The target is a YcxB-like protein domain-containing protein from Bacillaceae: MSEIILLKATSSSKLKMAIENLSSEEWFRELYVDARYTHVFWHNNKIIKVLLVPANIELLKKDEKKAQEFIELVKDCSKK

The starting binder is an antibody Fv: VH: EVTLKESGPALVKPTQTLTLTCTFSGFSLATSDEAAGWIRQPPGKALEWLANIGSSDRKYYNPSLKNRLTISKDTSKNQVVLTMTNMDPVDTATYYCARMGASNLDVWGQGTMVTVSS VL: DIQMTQSPSSLSASVGDRVTITCLASEDVDNLLAWYQQKPGKAPKLLIYAARFLKSGVPSRFSGSGSGTDYTLTISSLQPEDFATYYCQQYESNFYTFGGGTKVEIK

Modelled complex:
């Protein structure tokens, strides 16, 4: 119980930093502020695991194809 | 044009269960990515969010209401239903349903007044 | 829980005045904040989402600003039809919270 709670608290801080980093990208700001998808960024494990890896953040900022794939992943995960 | 209409009893006795139905027109719950929610407002007081239900049936509830709430949807009837147990006079309020789209709670029903009294 | 504190709770202003309403969040809400207008006997109406974007059809005299925990709704030139109560609402978390409301009265 305490182990899981500590991991989530630590992940929340790192997750907030990742979101702030990606918010330099206009496509990410537009995706993040869409109320339909907000819950995905904070509660969907597949999305959270992507965002907690710094190399993924840099790839999403550099590579338009990877950014589009991530957008579609977010939309798909919001339906689950 | 998208419209929402709340329906349910105007008067409920203390301890009874309230069931409210939100019917959507001009919009299909079965095929949309948009969520739906319930908000209430006691007379002369602030808005209070109650619950949301997403397109994938994911549900979120106001934590302060101690699991008194259940939200569900019936896509065949294009309806969202809220159930609230153990009603008390402090729960007297206008109850609204609303659609959550990209720009948040962008379409609201007209509201239905529910009075909880002996 | 993210608590939202609005100020002032009420104000009176003349037509043409600039009106400013403040919303303070107990935690950073990362611009995921909406503003609503509610006229007596009516349902709330969305004005602004994501702190600063006007919903389609909302007059340009309405604007939103702020970041982090501090947010502001401004009416640049108050009109008679702006008599209403205004609410802020955060959607950073999955547990939405509204401010206490600000009642705007036209002199």
């Amino acid at each position: 119980m305490s182990e899981i709670i500590l991991l989530k608290a630590t992940s929340s801080s790192k997750l907030k930093m990742a979101i702030e980093n990606l918010s330099s990208e206009e496509w990410f700001r537009e995706l993040y502020v869409d109320a339909r998808y907000t819950h995905v960024f904070w509660h969907n494990n597949k999305i959270i695991k992507v965002l907690l890896v710094p190399a993924n953040i840099e790839l999403l900022k550099k590579d338009e194809k990877k950014a589009q794939e991530f957008i579609e992943l977010v939309k798909d995960c919001s339906k689950k | 044009e998208v419209t929402l209409k709340e329906s349910g009893p105007a008067l409920v006795k203390p301890t009874q269960t309230l069931t409210l139905t939100c019917t959507f027109s001009g919009f299909s719950l079965a095929t949309s990515d948009e969520a739906a929610g319930w908000i209430r407002q006691p007379p002369g007081k602030a808005l209070e969010w109650l619950a949301n239900i997403g397109s994938s049936d994911r549900k979120y509830y106001n934590p302060s209401l101690k699991n008194r709430l259940t939200i569900s949807k019936d896509t065949s009837k294009n309806q969202v239903v809220l159930t609230m147990t153990n009603m008390d006079p402090v729960d007297t309020a206008t109850y609204y349903c609303a659609r959550m789209g990209a720009s948040n709670l962008d379409v609201w029903g007209q509201g239905t007044m529910v009075t909880v009294s002996s | 829980d993210i608590q939202m504190t609005q100020s002032p709770s009420s104000l009176s202003a003349s037509v043409g005045d600039r009106v400013t309403i403040t919303c303070l969040a107990s935690e950073d809400v990362d611009n995921l904040l909406a503003w609503y207008q509610q006229k007596p006997g009516k349902a709330p109406k969305l004005l602004i989402y994501a702190a600063r974007f006007l919903k389609s059809g909302v007059p340009s005299r309405f604007s939103g600003s702020g970041s982090g925990t501090d947010y502001t709704l401004t009416i640049s030139s108050l009109q008679p039809e702006d008599f209403a109560t205004y609410y802020c609402q955060q959607y950073e978390s999955n547990f939405y919270t509204f401010g206490g409301g600000t009642k705007v009265e036209i002199k």

Residues are numbered sequentially along each chain, and binder residues carry the label VH or VL. All structures and binding changes here come from computational prediction, and none is measured experimentally.

The site centers on target loop D34 to Y37 and the helices around it. The VH loops meet target A35 and R36, along with H39 and the terminal lysines K79 and K80. VL covers target Y32 and V33 and reaches K16 and H43. Each round mutates the baseline, meaning the best design so far.

In round 1, VH E34D and VL E92F, placed together in the starting design, shift predicted binding favorably. VH E34 only rests against target R36, whereas the shorter aspartate forms a salt bridge with it. VL E92 grazes target W42, whereas phenylalanine packs against that ring and gains a backbone hydrogen bond to target H43. Meanwhile VH S56 loses its contacts with target K80. Better charge pairing and better nonpolar packing are both plausible causes, but neither mutation is tested alone. Both enter the baseline.

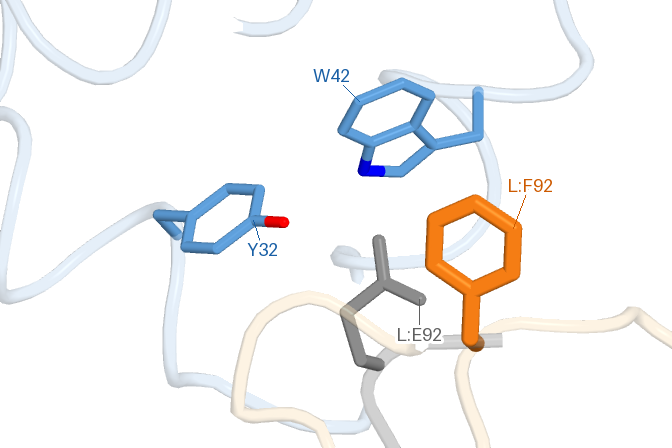
VL E92F beside target Y32 and W42, with the old side chain gray, the new one orange and target residues blue. The close-ups each come from a single predicted structure, whose polar contacts are dashed; some don't hold up in repeat predictions, and the text doesn't count them.

In round 2, predicted affinity following VL D30H turns out essentially unchanged. The aspartate forms a salt bridge with target K16 and both packs against and hydrogen-bonds to target Y32. Histidine instead lies against target K16 and W42, with a backbone hydrogen bond to Y32. The new packing may offset the lost charge pair. The baseline keeps VL D30.

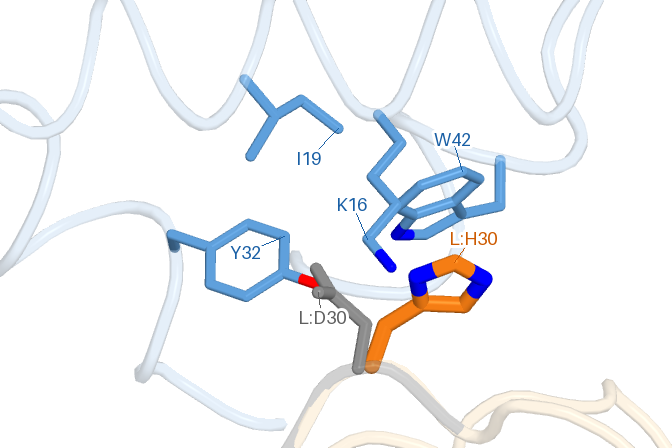
VL D30H among target K16, I19, Y32 and W42.

Given VH A102Q in round 3, the variant is expected to roughly equal the baseline in binding. Glutamine adds contact with target D34 and preserves the main-chain hydrogen bond to target A35. That bond needs no particular side chain, which may explain the indifference. Alanine stays.

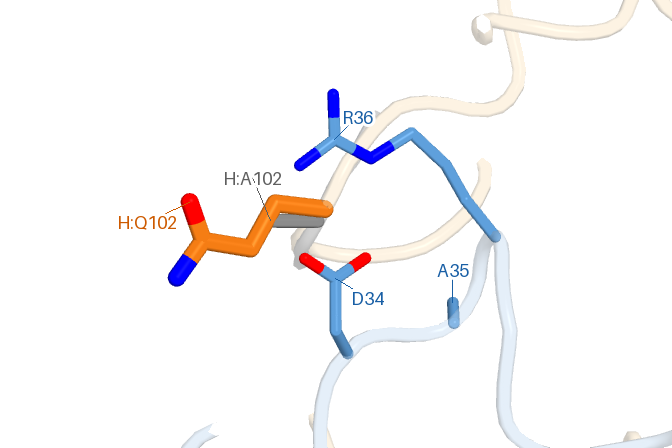
VH A102Q beside target D34, A35 and R36.

With VH R58L applied in round 4, binding is predicted to be maintained. Arginine lies along target K80 and hydrogen-bonds to its backbone. Leucine cannot make that bond but touches target H39 and K80, while VL Y91 gains a hydrogen bond to the backbone of target V33. The exchange appears even, and arginine is retained.

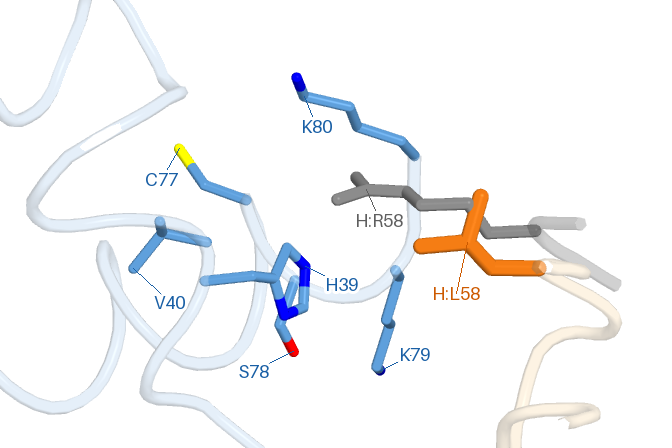
VH R58L with target H39, V40 and C77 through K80.

In round 5, VL N94L does little to the modelled association relative to the baseline. Asparagine sits against target H43, and leucine extends the contact to target H39. A greasier side chain evidently earns little beside these fairly polar rings, and it is not adopted.

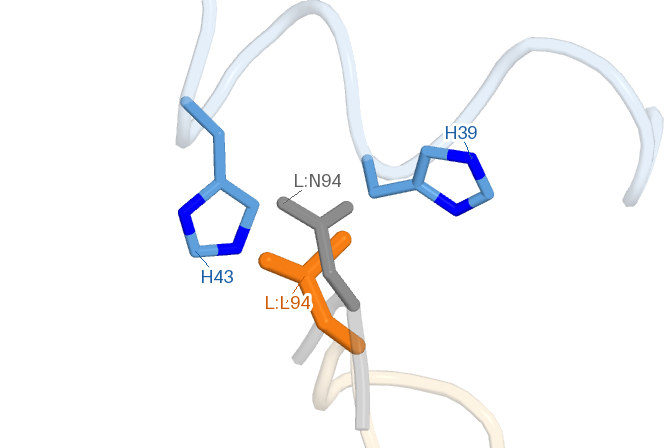
VL N94L beside target H39 and H43.

In round 6, VH A102S leaves predicted binding about where it was. Serine keeps the main-chain bond to target A35, and its hydroxyl finds no steady partner on the target. As with glutamine, the backbone seems to do the work, and the baseline keeps alanine.

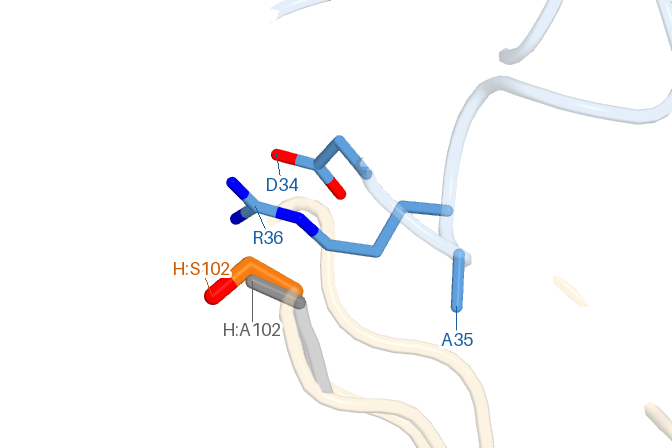
VH A102S beside target D34, A35 and R36.

In round 7, computed affinity following VL D28Q and VL Y49W turns out much the same. Glutamine gives up the salt bridge to target K16 and only brushes that lysine. In the framework, tryptophan reaches target V33, where tyrosine has no steady contact. A loss and a gain may cancel, or both may be negligible. Neither mutation is carried forward.

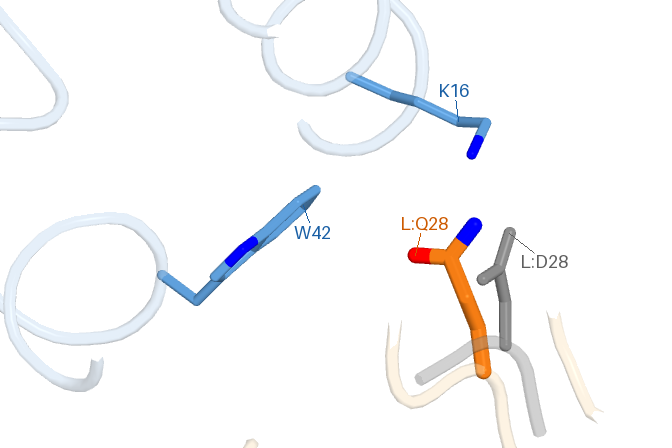
VL D28Q with target K16 and W42.

Given VH D33M in round 8, the variant is expected to fall far short of the baseline in binding. The aspartate hydrogen-bonds to target Y37 and forms a salt bridge with target K79, linking two parts of the site. Uncharged methionine is suited to neither role, which likely explains the drop. The variant cannot be placed reliably on the target, so its own contacts are unknown. Aspartate stays.

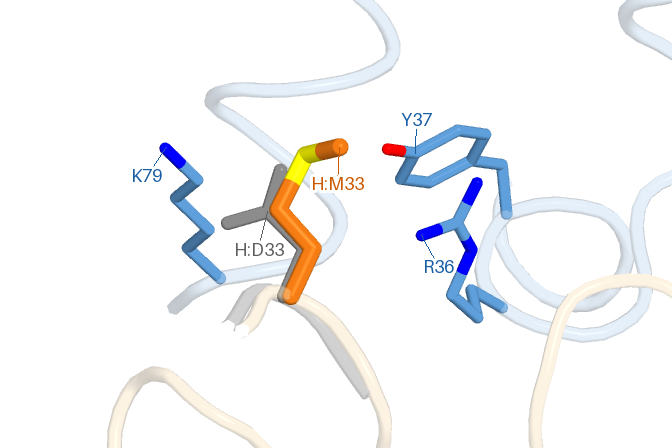
VH D33M, laid onto the earlier design's pose, with target R36, Y37 and K79.

With VH S56D applied in round 9, predicted binding is reduced. Serine touches target K79 and hydrogen-bonds to its backbone, while aspartate keeps only the touch. An acid beside a lysine looks attractive, yet no salt bridge forms. A likely reading is that this position needs the hydroxyl, which can donate a hydrogen bond as a carboxylate cannot. Serine is retained.

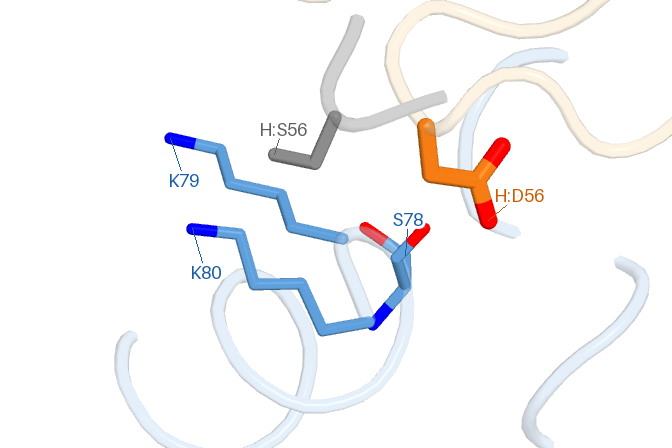
VH S56D beside target S78, K79 and K80.

In round 10, VL F92M scarcely alters the modelled association relative to the baseline. Methionine still covers target W42, although the backbone hydrogen bond to target H43 disappears. This suggests that nonpolar bulk suffices without an aromatic ring. Phenylalanine remains in place.

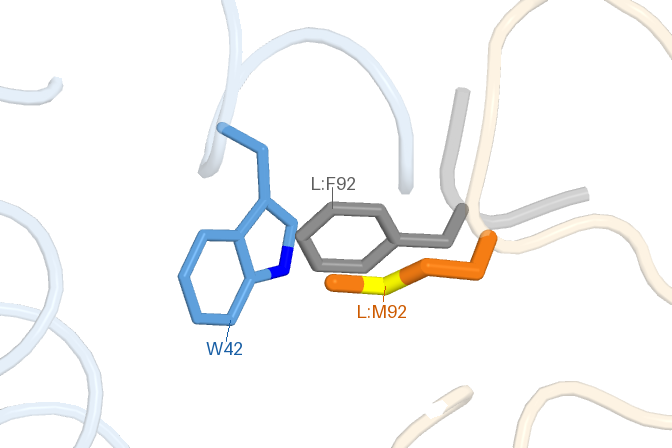
VL F92M beside target W42.

In round 11, VH R58F leaves predicted binding near that of the baseline. Phenylalanine drops the arginine's contacts with target K80 and leans on target H39. Together with the leucine variant, this implies that a positive charge is optional here. The baseline is unchanged.

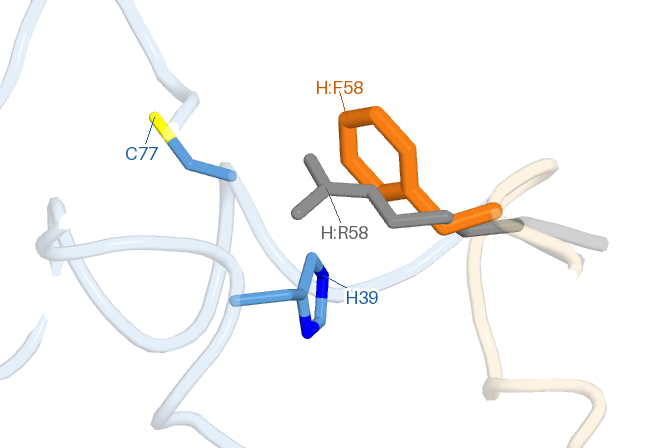
VH R58F with target H39 and C77, the old binder laid onto the new pose.

In round 12, predicted affinity following VH A35L turns out higher. Alanine makes no lasting target contact, but leucine reaches target R36, already the partner of VH D34. Elsewhere VH Y60 gains a hydrogen bond to target H39, and VL Y91 settles against target T38. Arginine offers a hydrocarbon stalk as well as a charged tip, so leucine may supply packing that complements the salt bridge, though the other new contacts could also contribute. VH L35 joins the baseline.

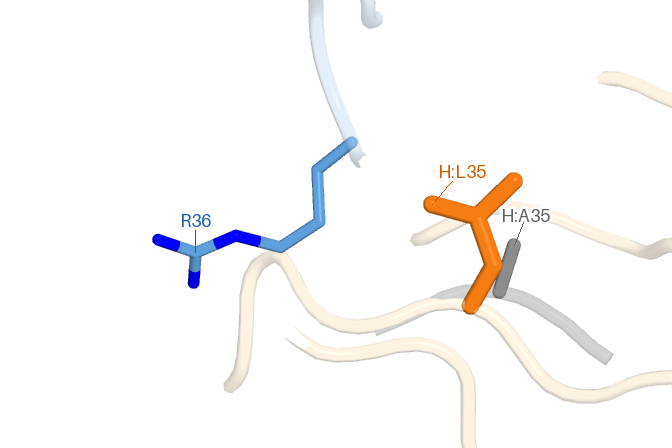
VH A35L beside target R36.

Given VH D33E and VL D30I in round 13, the variant is expected to bind less well than the baseline. Glutamate preserves the bonds to target Y37 and K79 and adds packing against K79. Isoleucine loses the salt bridge to target K16, instead touching K16 and W42, with a backbone hydrogen bond to target Y32. VL F53 gains contact with target V33 and VL F92 a backbone bond to target H43, but the VH Y60 and VL Y91 contacts gained in round 12 vanish.

Histidine at VL 30 makes similar contacts without penalty, so the longer acid at VH 33 may be displacing its neighbors. However, neither mutation is tested alone, and the baseline has changed since round 2. Both are set aside.

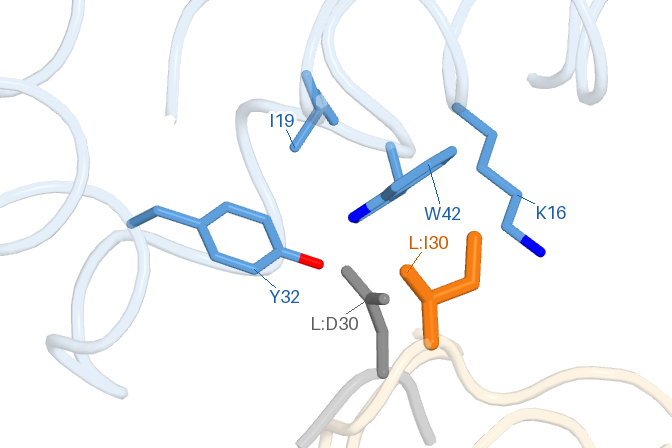
VL D30I among target K16, I19, Y32 and W42.

With VH M100I applied in round 14, predicted binding is enhanced. Both side chains rest against target A35, so the contacts do not explain the gain. Branched isoleucine is less flexible and may lose less freedom on binding, but this is conjecture. VH I100 enters the baseline.

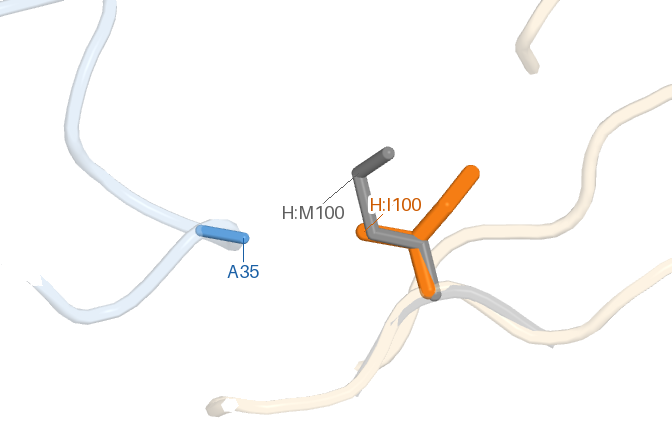
VH M100I beside target A35.

In round 15, VH A102P does not appreciably alter the modelled association relative to the baseline. Proline adds contact with target D34 and R36, and the main-chain bond to target A35 survives. Since proline has no amide hydrogen, the binder presumably supplies the carbonyl of that bond. Alanine is kept.

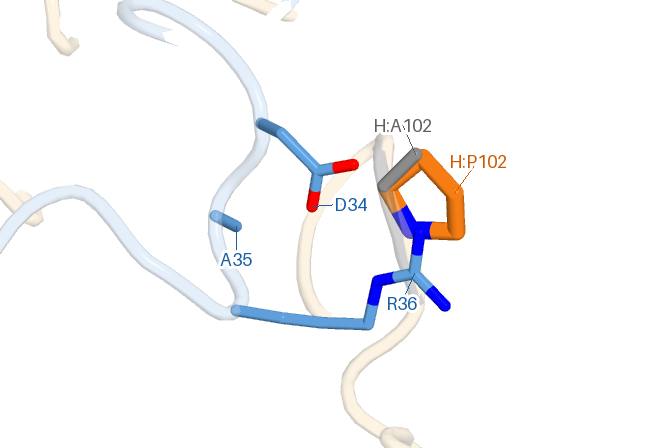
VH A102P beside target D34, A35 and R36.

The best design overall is the baseline from round 14: VH: EVTLKESGPALVKPTQTLTLTCTFSGFSLATSDDLAGWIRQPPGKALEWLANIGSSDRKYYNPSLKNRLTISKDTSKNQVVLTMTNMDPVDTATYYCARIGASNLDVWGQGTMVTVSS VL: DIQMTQSPSSLSASVGDRVTITCLASEDVDNLLAWYQQKPGKAPKLLIYAARFLKSGVPSRFSGSGSGTDYTLTISSLQPEDFATYYCQQYFSNFYTFGGGTKVEIK

It carries VH E34D, VH A35L, VH M100I and VL E92F. Its predicted binding is far better than that of the start, although confidence in the modelled interface is only moderate.

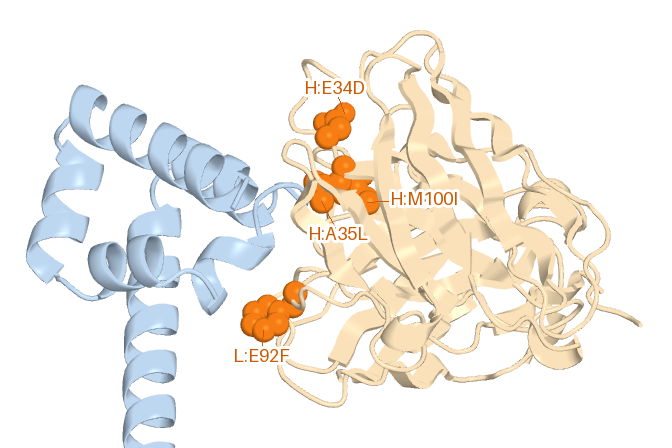
The final complex, with the target pale blue, the binder pale orange and side chains that differ from the start as orange spheres.

The predictions favor a binder that surrounds the target's central loop with short acids and aliphatic side chains. Aspartate at VH 33 links target Y37 and K79, aspartate at VH 34 and leucine at VH 35 share target R36, and isoleucine at VH 100 covers target A35. Around this core, they favor serine at VH 56 for the backbone of target K79 and accept phenylalanine or methionine at VL 92 against target W42. VL L32, A50 and Y91 cover the neighboring helices, though alternatives there are untested.

The substitutions tried at VH 58, VH 102 and VL 94 are tolerated without predicted benefit, so an added contact is not by itself a reason to mutate. The changes to avoid are replacing the acid at VH 33 with a nonpolar side chain, trading the hydroxyl at VH 56 for a carboxylate, and combining glutamate at VH 33 with isoleucine at VL 30.